User: Which surface does this nanobody cover on its target, an unannotated protein, or perhaps one domain of it, from unclassified Lentimonas?

Target: MSSASTYKTTTAPHRRSTPKPKEFTPTAANIQALREALSLSKAAFAREVGVSPASINNWEKKTGTLNIHPDSLKKLKRLYESKEQ

Starting nanobody: QVQLVESGGGSVQAGGSLRLSCAASGRTDSIRFMAWFRQAPGKERENVAVIIRRTGRTYYAESVKGRFTISRDNAKNTVYLQMNSLKPEDTAVYYCAAVTRLPGDLFAAENYDYWGQGTQVTVSS

Predicted starting complex, target first:
Amino acid sequence: MSSASTYKTTTAPHRRSTPKPKEFTPTAANIQALREALSLSKAAFAREVGVSPASINNWEKKTGTLNIHPDSLKKLKRLYESKEQ
Amino acid sequence: QVQLVESGGGSVQAGGSLRLSCAASGRTDSIRFMAWFRQAPGKERENVAVIIRRTGRTYYAESVKGRFTISRDNAKNTVYLQMNSLKPEDTAVYYCAAVTRLPGDLFAAENYDYWGQGTQVTVSS
């Protein structure tokens, strides 16, 4: 029997004991997915996050870990939480 | 609810190719993200590729970038994994996964709610 993370039985019919992560992980892919889920252009998303459109473009092109100012990270997490609900 | 069934696994020599399929059924219109994960013996399950159902945008683990391609056929509710230039290190059970919500991390297995049974891929040197 193999699992996705802590091993799910019978193709994951069992309720997971680990709560779903509530935090947004700020990677290029996750930022791009959030922006697309909100149906926002890079410019509009930049306004919501409090950065330039160039910053959004750079974030979405990067591989690996992003350095994001704490104020902007707070806004990203707030946007994620509003869409998750 | 969503059901996923993988197919296309098998044995192949190093340098060869395989194409995996994942057929989705049930409430397929609610799927937002689909992904392939794999688990090699003695290792943790890891992400291989992700596709956004609506836009078709794709993401890949660094170890497979340039060799593997995830794609979709929305008319058939099927996602594919074309695996080229296979290496013995690619030997694993490959799992299709799906989620109907926006996860905080596309690459984390715990964020995917629906899983197939897996299909074995074996690459001989």

Advisor: It covers a helical face running from the target's A29 to A37, the neighboring loop around T25, and a second helix bearing Y80 and K83. The binder's CDR1 and CDR2 meet the first helix, while CDR3 reaches all three parts. Numbering is sequential along each chain, with no antibody scheme. Every structure here is computed, and every verdict on binding is a prediction from a modeled interface, not a measurement.

User: Each mutant changes the binder and is compared with the parent, the best design so far. My claim is that L106R and the parent bind about equally. True or false?

Advisor: False; it is predicted to bind far worse. In CDR3, L106 rests against the target's A29 and A33, and its backbone hydrogen-bonds to N30. With arginine, no reliable complex emerges. A long, charged side chain probably suits this small nonpolar patch poorly.

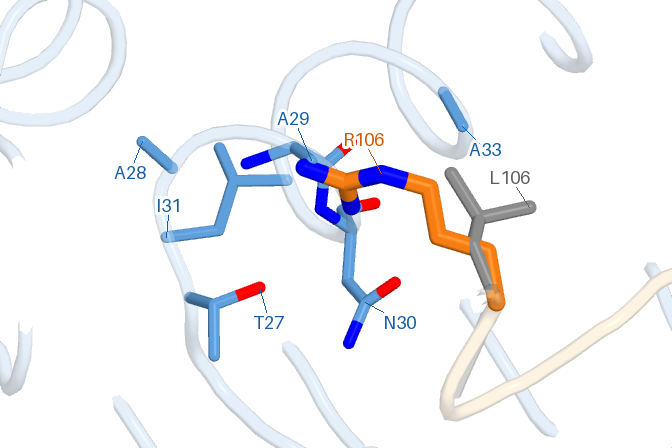
L106R laid onto the parent's pose near target A29, N30 and A33, with the old side chain gray, the new one orange and target residues blue. Throughout, dashed lines are the polar contacts of just the one model drawn; the discussion ignores those that don't recur across predictions.

User: Is binding gained or reduced with A108D?

Advisor: Gained, by a large predicted margin, so this becomes the parent. Neither residue at this CDR3 position holds a lasting contact, so the effect seems indirect. As the binder resettles, its F33 reaches the target's A37, Y59 reaches A33, and L102 trades A37 for E84, while N111 leaves P21.

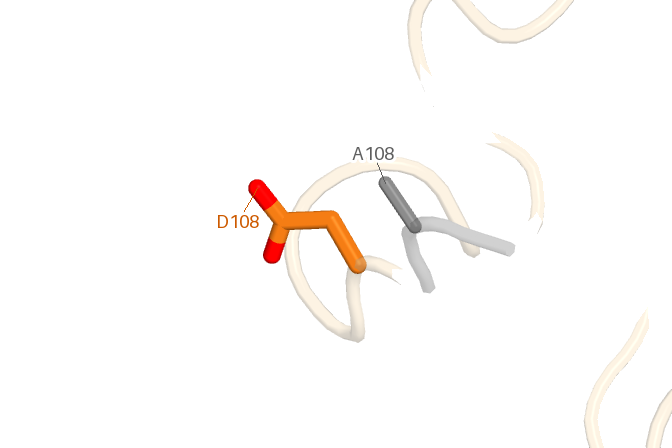
A108D, with no target residue close enough to be drawn.

User: Tell me whether R57K/P103W gains or loses affinity.

Advisor: It loses a great deal of predicted affinity. R57 in CDR2 lies against the target's Q32 and forms a salt bridge with E36, while P103 in CDR3 only grazes Y80. The mutant has no dependable docking arrangement. Shortening the arginine or replacing a rigid proline with a bulky ring could each be responsible.

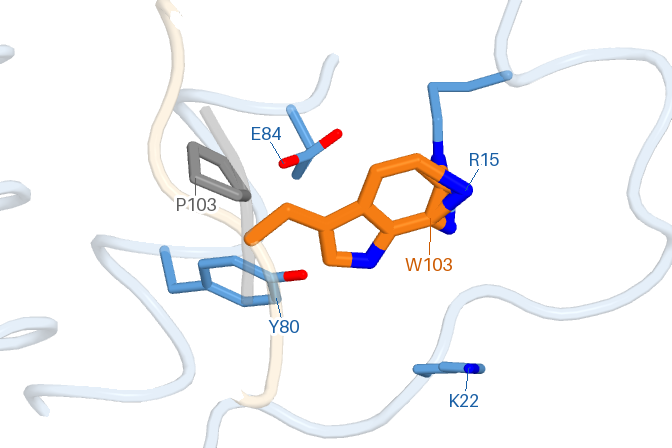
P103W near target K22, Y80 and E84.

User: Can you tell me whether R57H improves or worsens binding?

Advisor: It worsens predicted binding sharply. Histidine is shorter and mostly uncharged, and it keeps neither the Q32 contact nor the E36 salt bridge. The binder's T55 also loses a hydrogen bond to E36. That glutamate appears to need a long, positive partner.

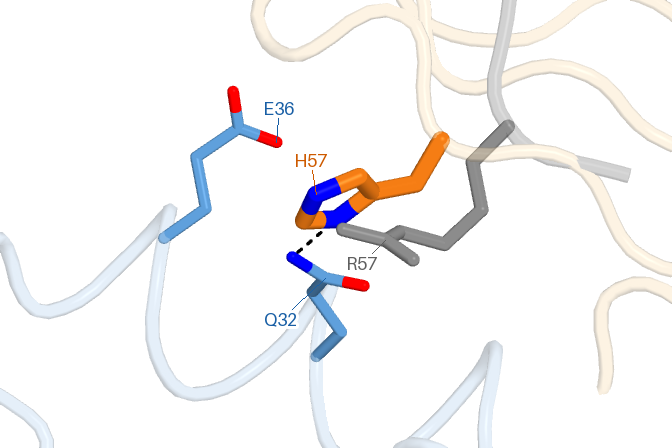
R57H with target Q32 and E36.

User: D105N binds about as well as the parent. True or false?

Advisor: False; the prediction is far worse. Both side chains at this CDR3 position touch the target's T25 and hydrogen-bond to N30, although the binder moves. The contacts don't explain the drop; the negative charge itself may matter.

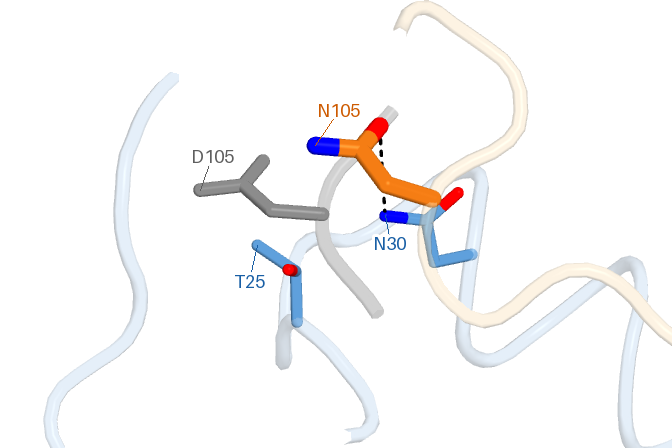
D105N with target T25 and N30.

User: Is binding gained or reduced with R101Y/Y114W?

Advisor: Reduced, in the prediction. In CDR3, R101 skims the target's P19, P21, E84 and Q85, and tyrosine skims only K20 and E84. Position 114 makes no stable contact either way. The binder's L102 gains A33, but F33 loses both A33 and A37, and T55 loses E36. Neither mutation can be blamed separately.

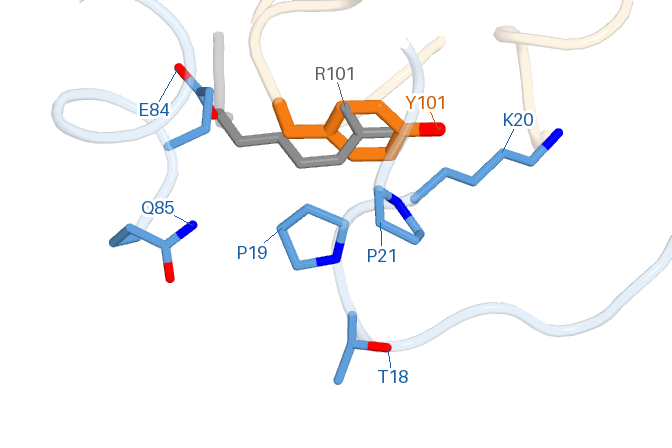
R101Y near target P19, K20, P21, E84 and Q85.

User: Tell me whether G104N gains or loses affinity.

Advisor: It loses heavily in predicted affinity. G104 in CDR3 uses its backbone to hydrogen-bond with the target's T25 and Y80. Asparagine keeps both bonds, contacts K22, E23 and Y80, and bonds to the E23 backbone. However, the binder's F33, I52 and T55 lose contacts on the first helix. Making room for a side chain probably tips the binder away, so added local contacts can mislead.

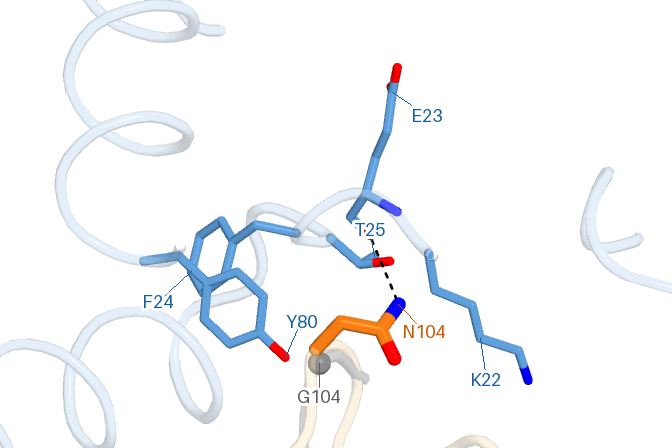
G104N, with the parent laid onto the new pose, near target K22, E23, T25 and Y80.

User: Can you tell me whether R54K/R57K improves or worsens binding?

Advisor: It worsens it, according to the model. In CDR2, K54 hydrogen-bonds to the target's S39, which R54 only brushes. K57 still touches E36 but gives up the salt bridge and the Q32 contact. That is the likelier cause, suggesting that positive charge alone cannot replace arginine's reach and shape.

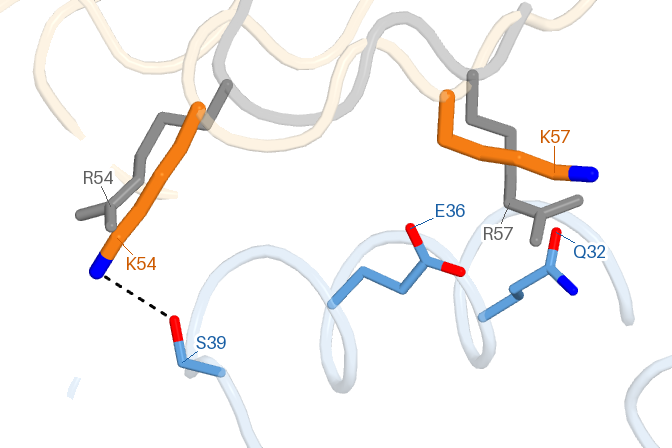
R54K/R57K with target Q32, E36 and S39.

User: R32L/F107L and the parent bind about equally. True or false?

Advisor: False; it is expected to bind far worse. The binder's R32 in CDR1 hardly meets the target's A37, while F107 in CDR3 sits against A29. The mutant yields no trustworthy complex. Losing the aromatic ring is a plausible cause, though the pair doesn't isolate it.

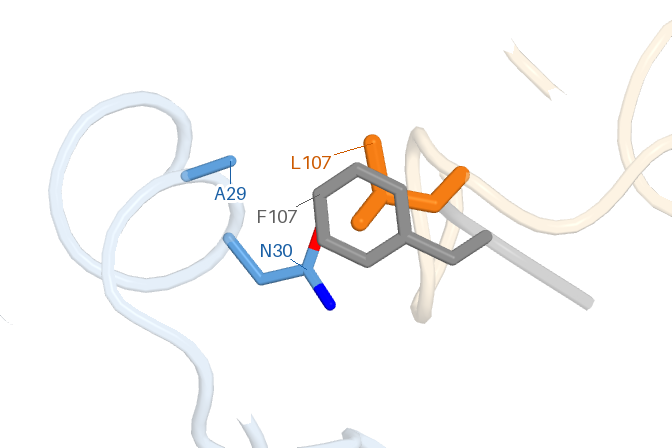
F107L near target A29 and N30.

User: Is binding gained or reduced with Y114R?

Advisor: Neither; predicted binding is about unchanged, and the parent stays. The binder moves, but neither residue at this CDR3 position engages the target consistently, which may be why such different chemistry is tolerated.

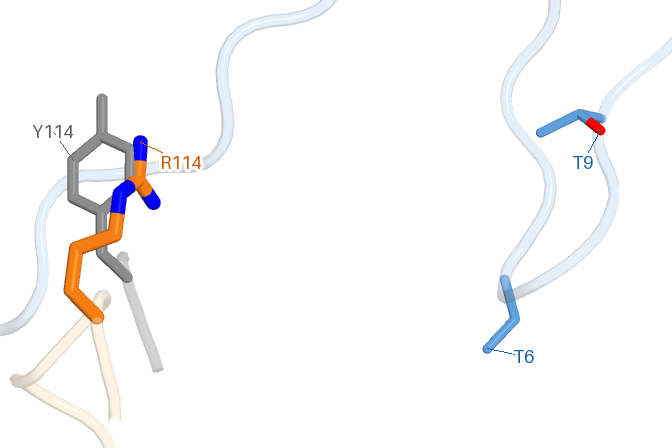
Y114R near target T6 and T9.

User: Tell me whether R32L/N111D gains or loses affinity.

Advisor: It gains predicted affinity and becomes the parent. In CDR3, N111 has no persistent partner, whereas D111 forms a salt bridge with the target's K22. L32 gives up arginine's faint contact with A37, and the binder's I52 gains E36. The new charge pair is an appealing explanation, but the mutations share the credit. Since R32L is tolerated here, F107L looks more responsible for the earlier loss.

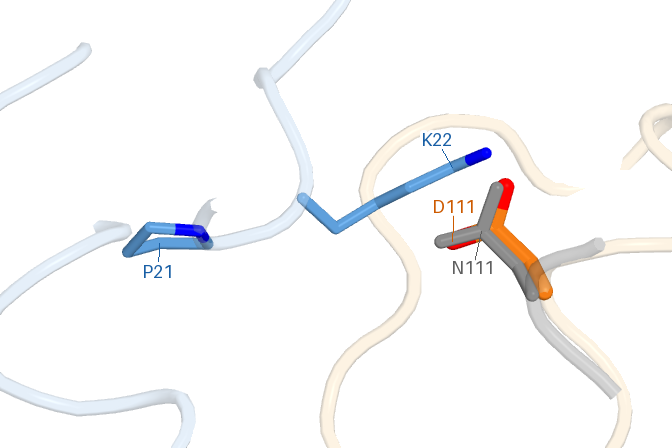
N111D with target P21 and K22.

User: Can you tell me whether R54K alone improves or worsens binding?

Advisor: Neither; it looks neutral in the prediction and isn't kept. In this parent, R54 lies against the target's S39 and hydrogen-bonds to both it and the E36 backbone. Lysine keeps only the S39 bond, while a new salt bridge from the binder's E110 to K20 may compensate. This points further toward R57K as the costly half of R54K/R57K.

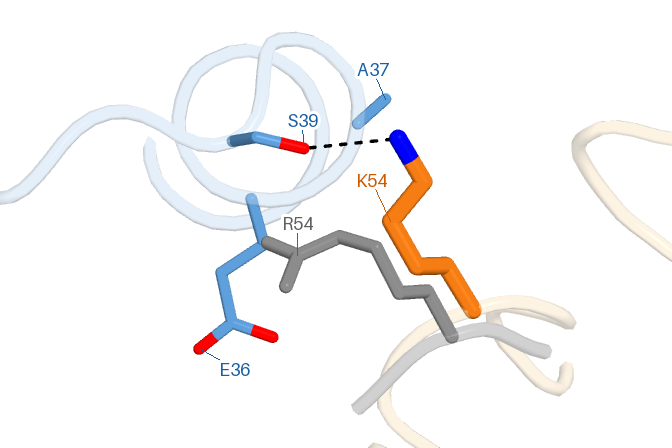
R54K with target E36, A37 and S39.

User: L102F binds about as well as the parent. True or false?

Advisor: False; its modeled binding is far worse. L102 in CDR3 nestles among the target's L34, Y80, K83 and E84, with a backbone hydrogen bond to Y80. Phenylalanine keeps L34 and Y80 and adds A37, but loses K83, E84 and that bond. The rigid ring seems to fit poorly between the helices.

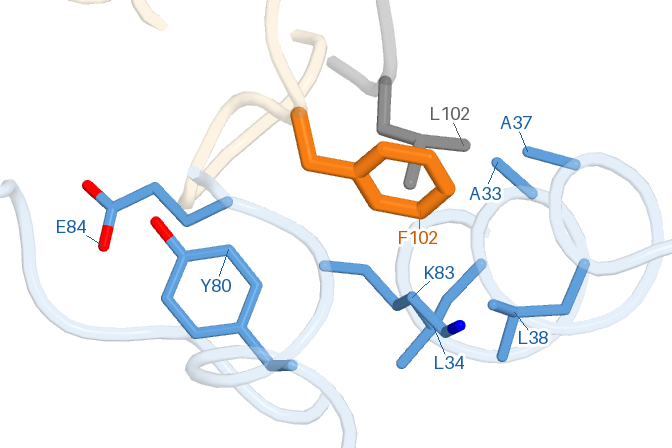
L102F among target L34, A37, Y80, K83 and E84.

User: Is binding gained or reduced with L102W?

Advisor: Greatly reduced, the model predicts. Tryptophan keeps the target's K83 and Y80, including the backbone bond, but exchanges L34 and E84 for A33 and A37, both of which the binder's F33 loses. A new salt bridge from R101 to E84 doesn't rescue it. Both aromatics appear too bulky for this site.

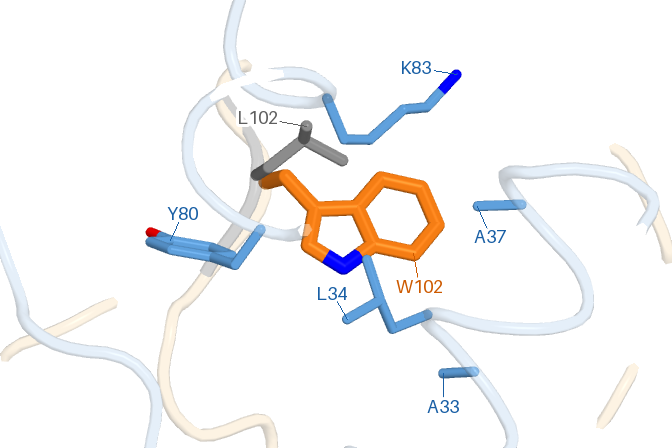
L102W, with the parent laid onto the new pose, among target A33, L34, A37, Y80 and K83.

User: Tell me whether R54Y gains or loses affinity.

Advisor: It loses substantially in computed affinity. Tyrosine keeps none of arginine's contacts with the target's E36 and S39, and the binder's nearby I52 lets go of A33 and E36. Given that lysine is tolerated, this helix end seems to prefer a flexible, positive hydrogen-bond donor.

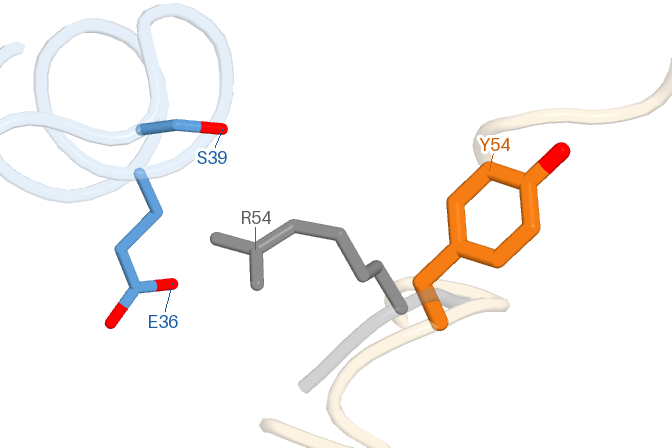
R54Y with target E36 and S39.

User: Can you tell me whether L106I improves or worsens binding?

Advisor: It improves predicted binding and is carried forward. Isoleucine keeps the backbone bond to the target's N30 and the contact with A33, but drops A29. The contacts don't account for the gain; branching nearer the backbone may steady the loop while keeping the position nonpolar.

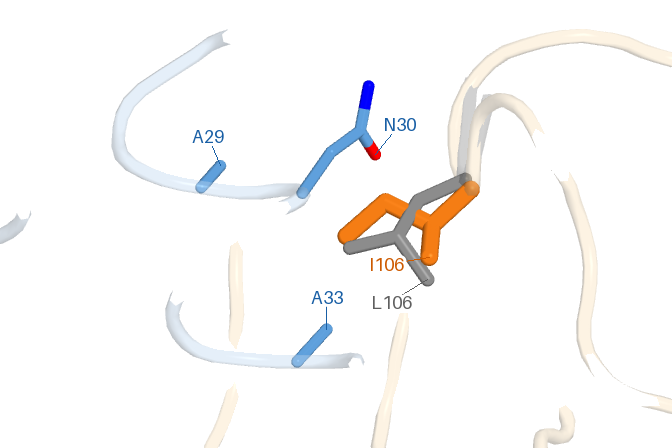
L106I, with the parent laid onto the new pose, near target A29, N30 and A33.

User: I106P and the parent bind about equally. True or false?

Advisor: False; it is predicted to bind far worse. Proline only grazes the target's N30 and A33, and it lacks the backbone NH that probably supplies the bond to N30. The disruption spreads, as the binder's D105 loses T25 and N30, and L102 loses E84.

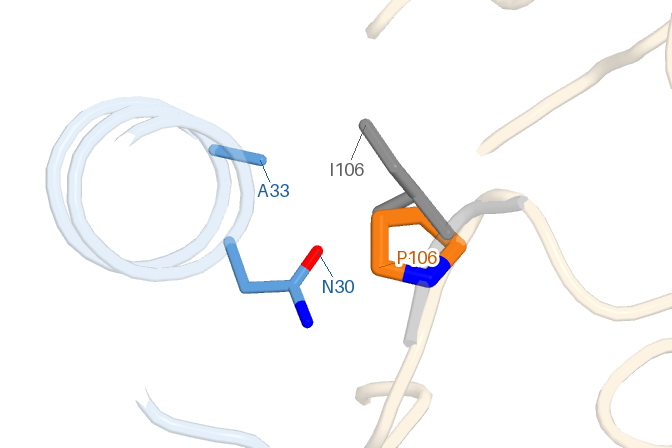
I106P, with the parent laid onto the new pose, near target N30 and A33.

User: Which design comes out best overall?

Advisor: The one carrying R32L/L106I/A108D/N111D. It has a confidently modeled interface and is predicted to bind far better than the start.

Final nanobody: QVQLVESGGGSVQAGGSLRLSCAASGRTDSILFMAWFRQAPGKERENVAVIIRRTGRTYYAESVKGRFTISRDNAKNTVYLQMNSLKPEDTAVYYCAAVTRLPGDIFDAEDYDYWGQGTQVTVSS

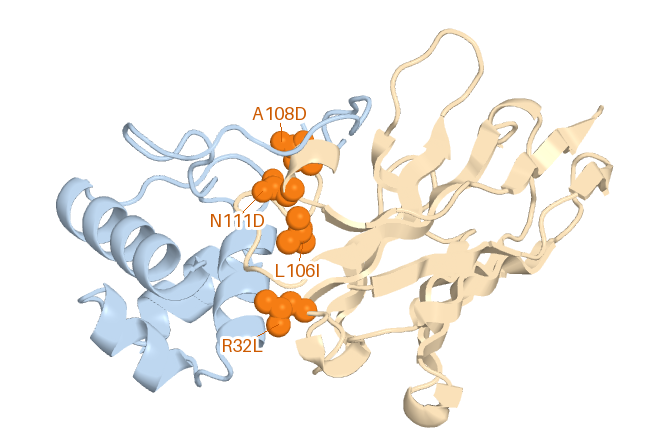
The whole final complex, with the target pale blue, the binder pale orange and the side chains that differ from the start as orange spheres.

User: What does this target want from a binder?

Advisor: The predictions favor a closely fitted CDR3. That means leucine at 102 between the helices, glycine at 104 with backbone bonds to the target's T25 and Y80, and aspartate at 105 beside N30. Position 106 does best as isoleucine, against A33 with its backbone bonded to N30, and 107 probably needs its phenylalanine over A29. Aspartate is favored at 108, apparently indirectly, and the best design has another at 111, paired with K22.

Along the first helix, the binder's F33, I52 and Y59 cover the target's alanines, and T55 hydrogen-bonds to E36. The predictions favor arginine at 57 for E36, and arginine or lysine at 54 for S39. They disfavor aromatics at 54 or 102, histidine and probably lysine at 57, asparagine at 104 or 105, and arginine or proline at 106. New local contacts are best avoided when they cost the binder its hold on this helix.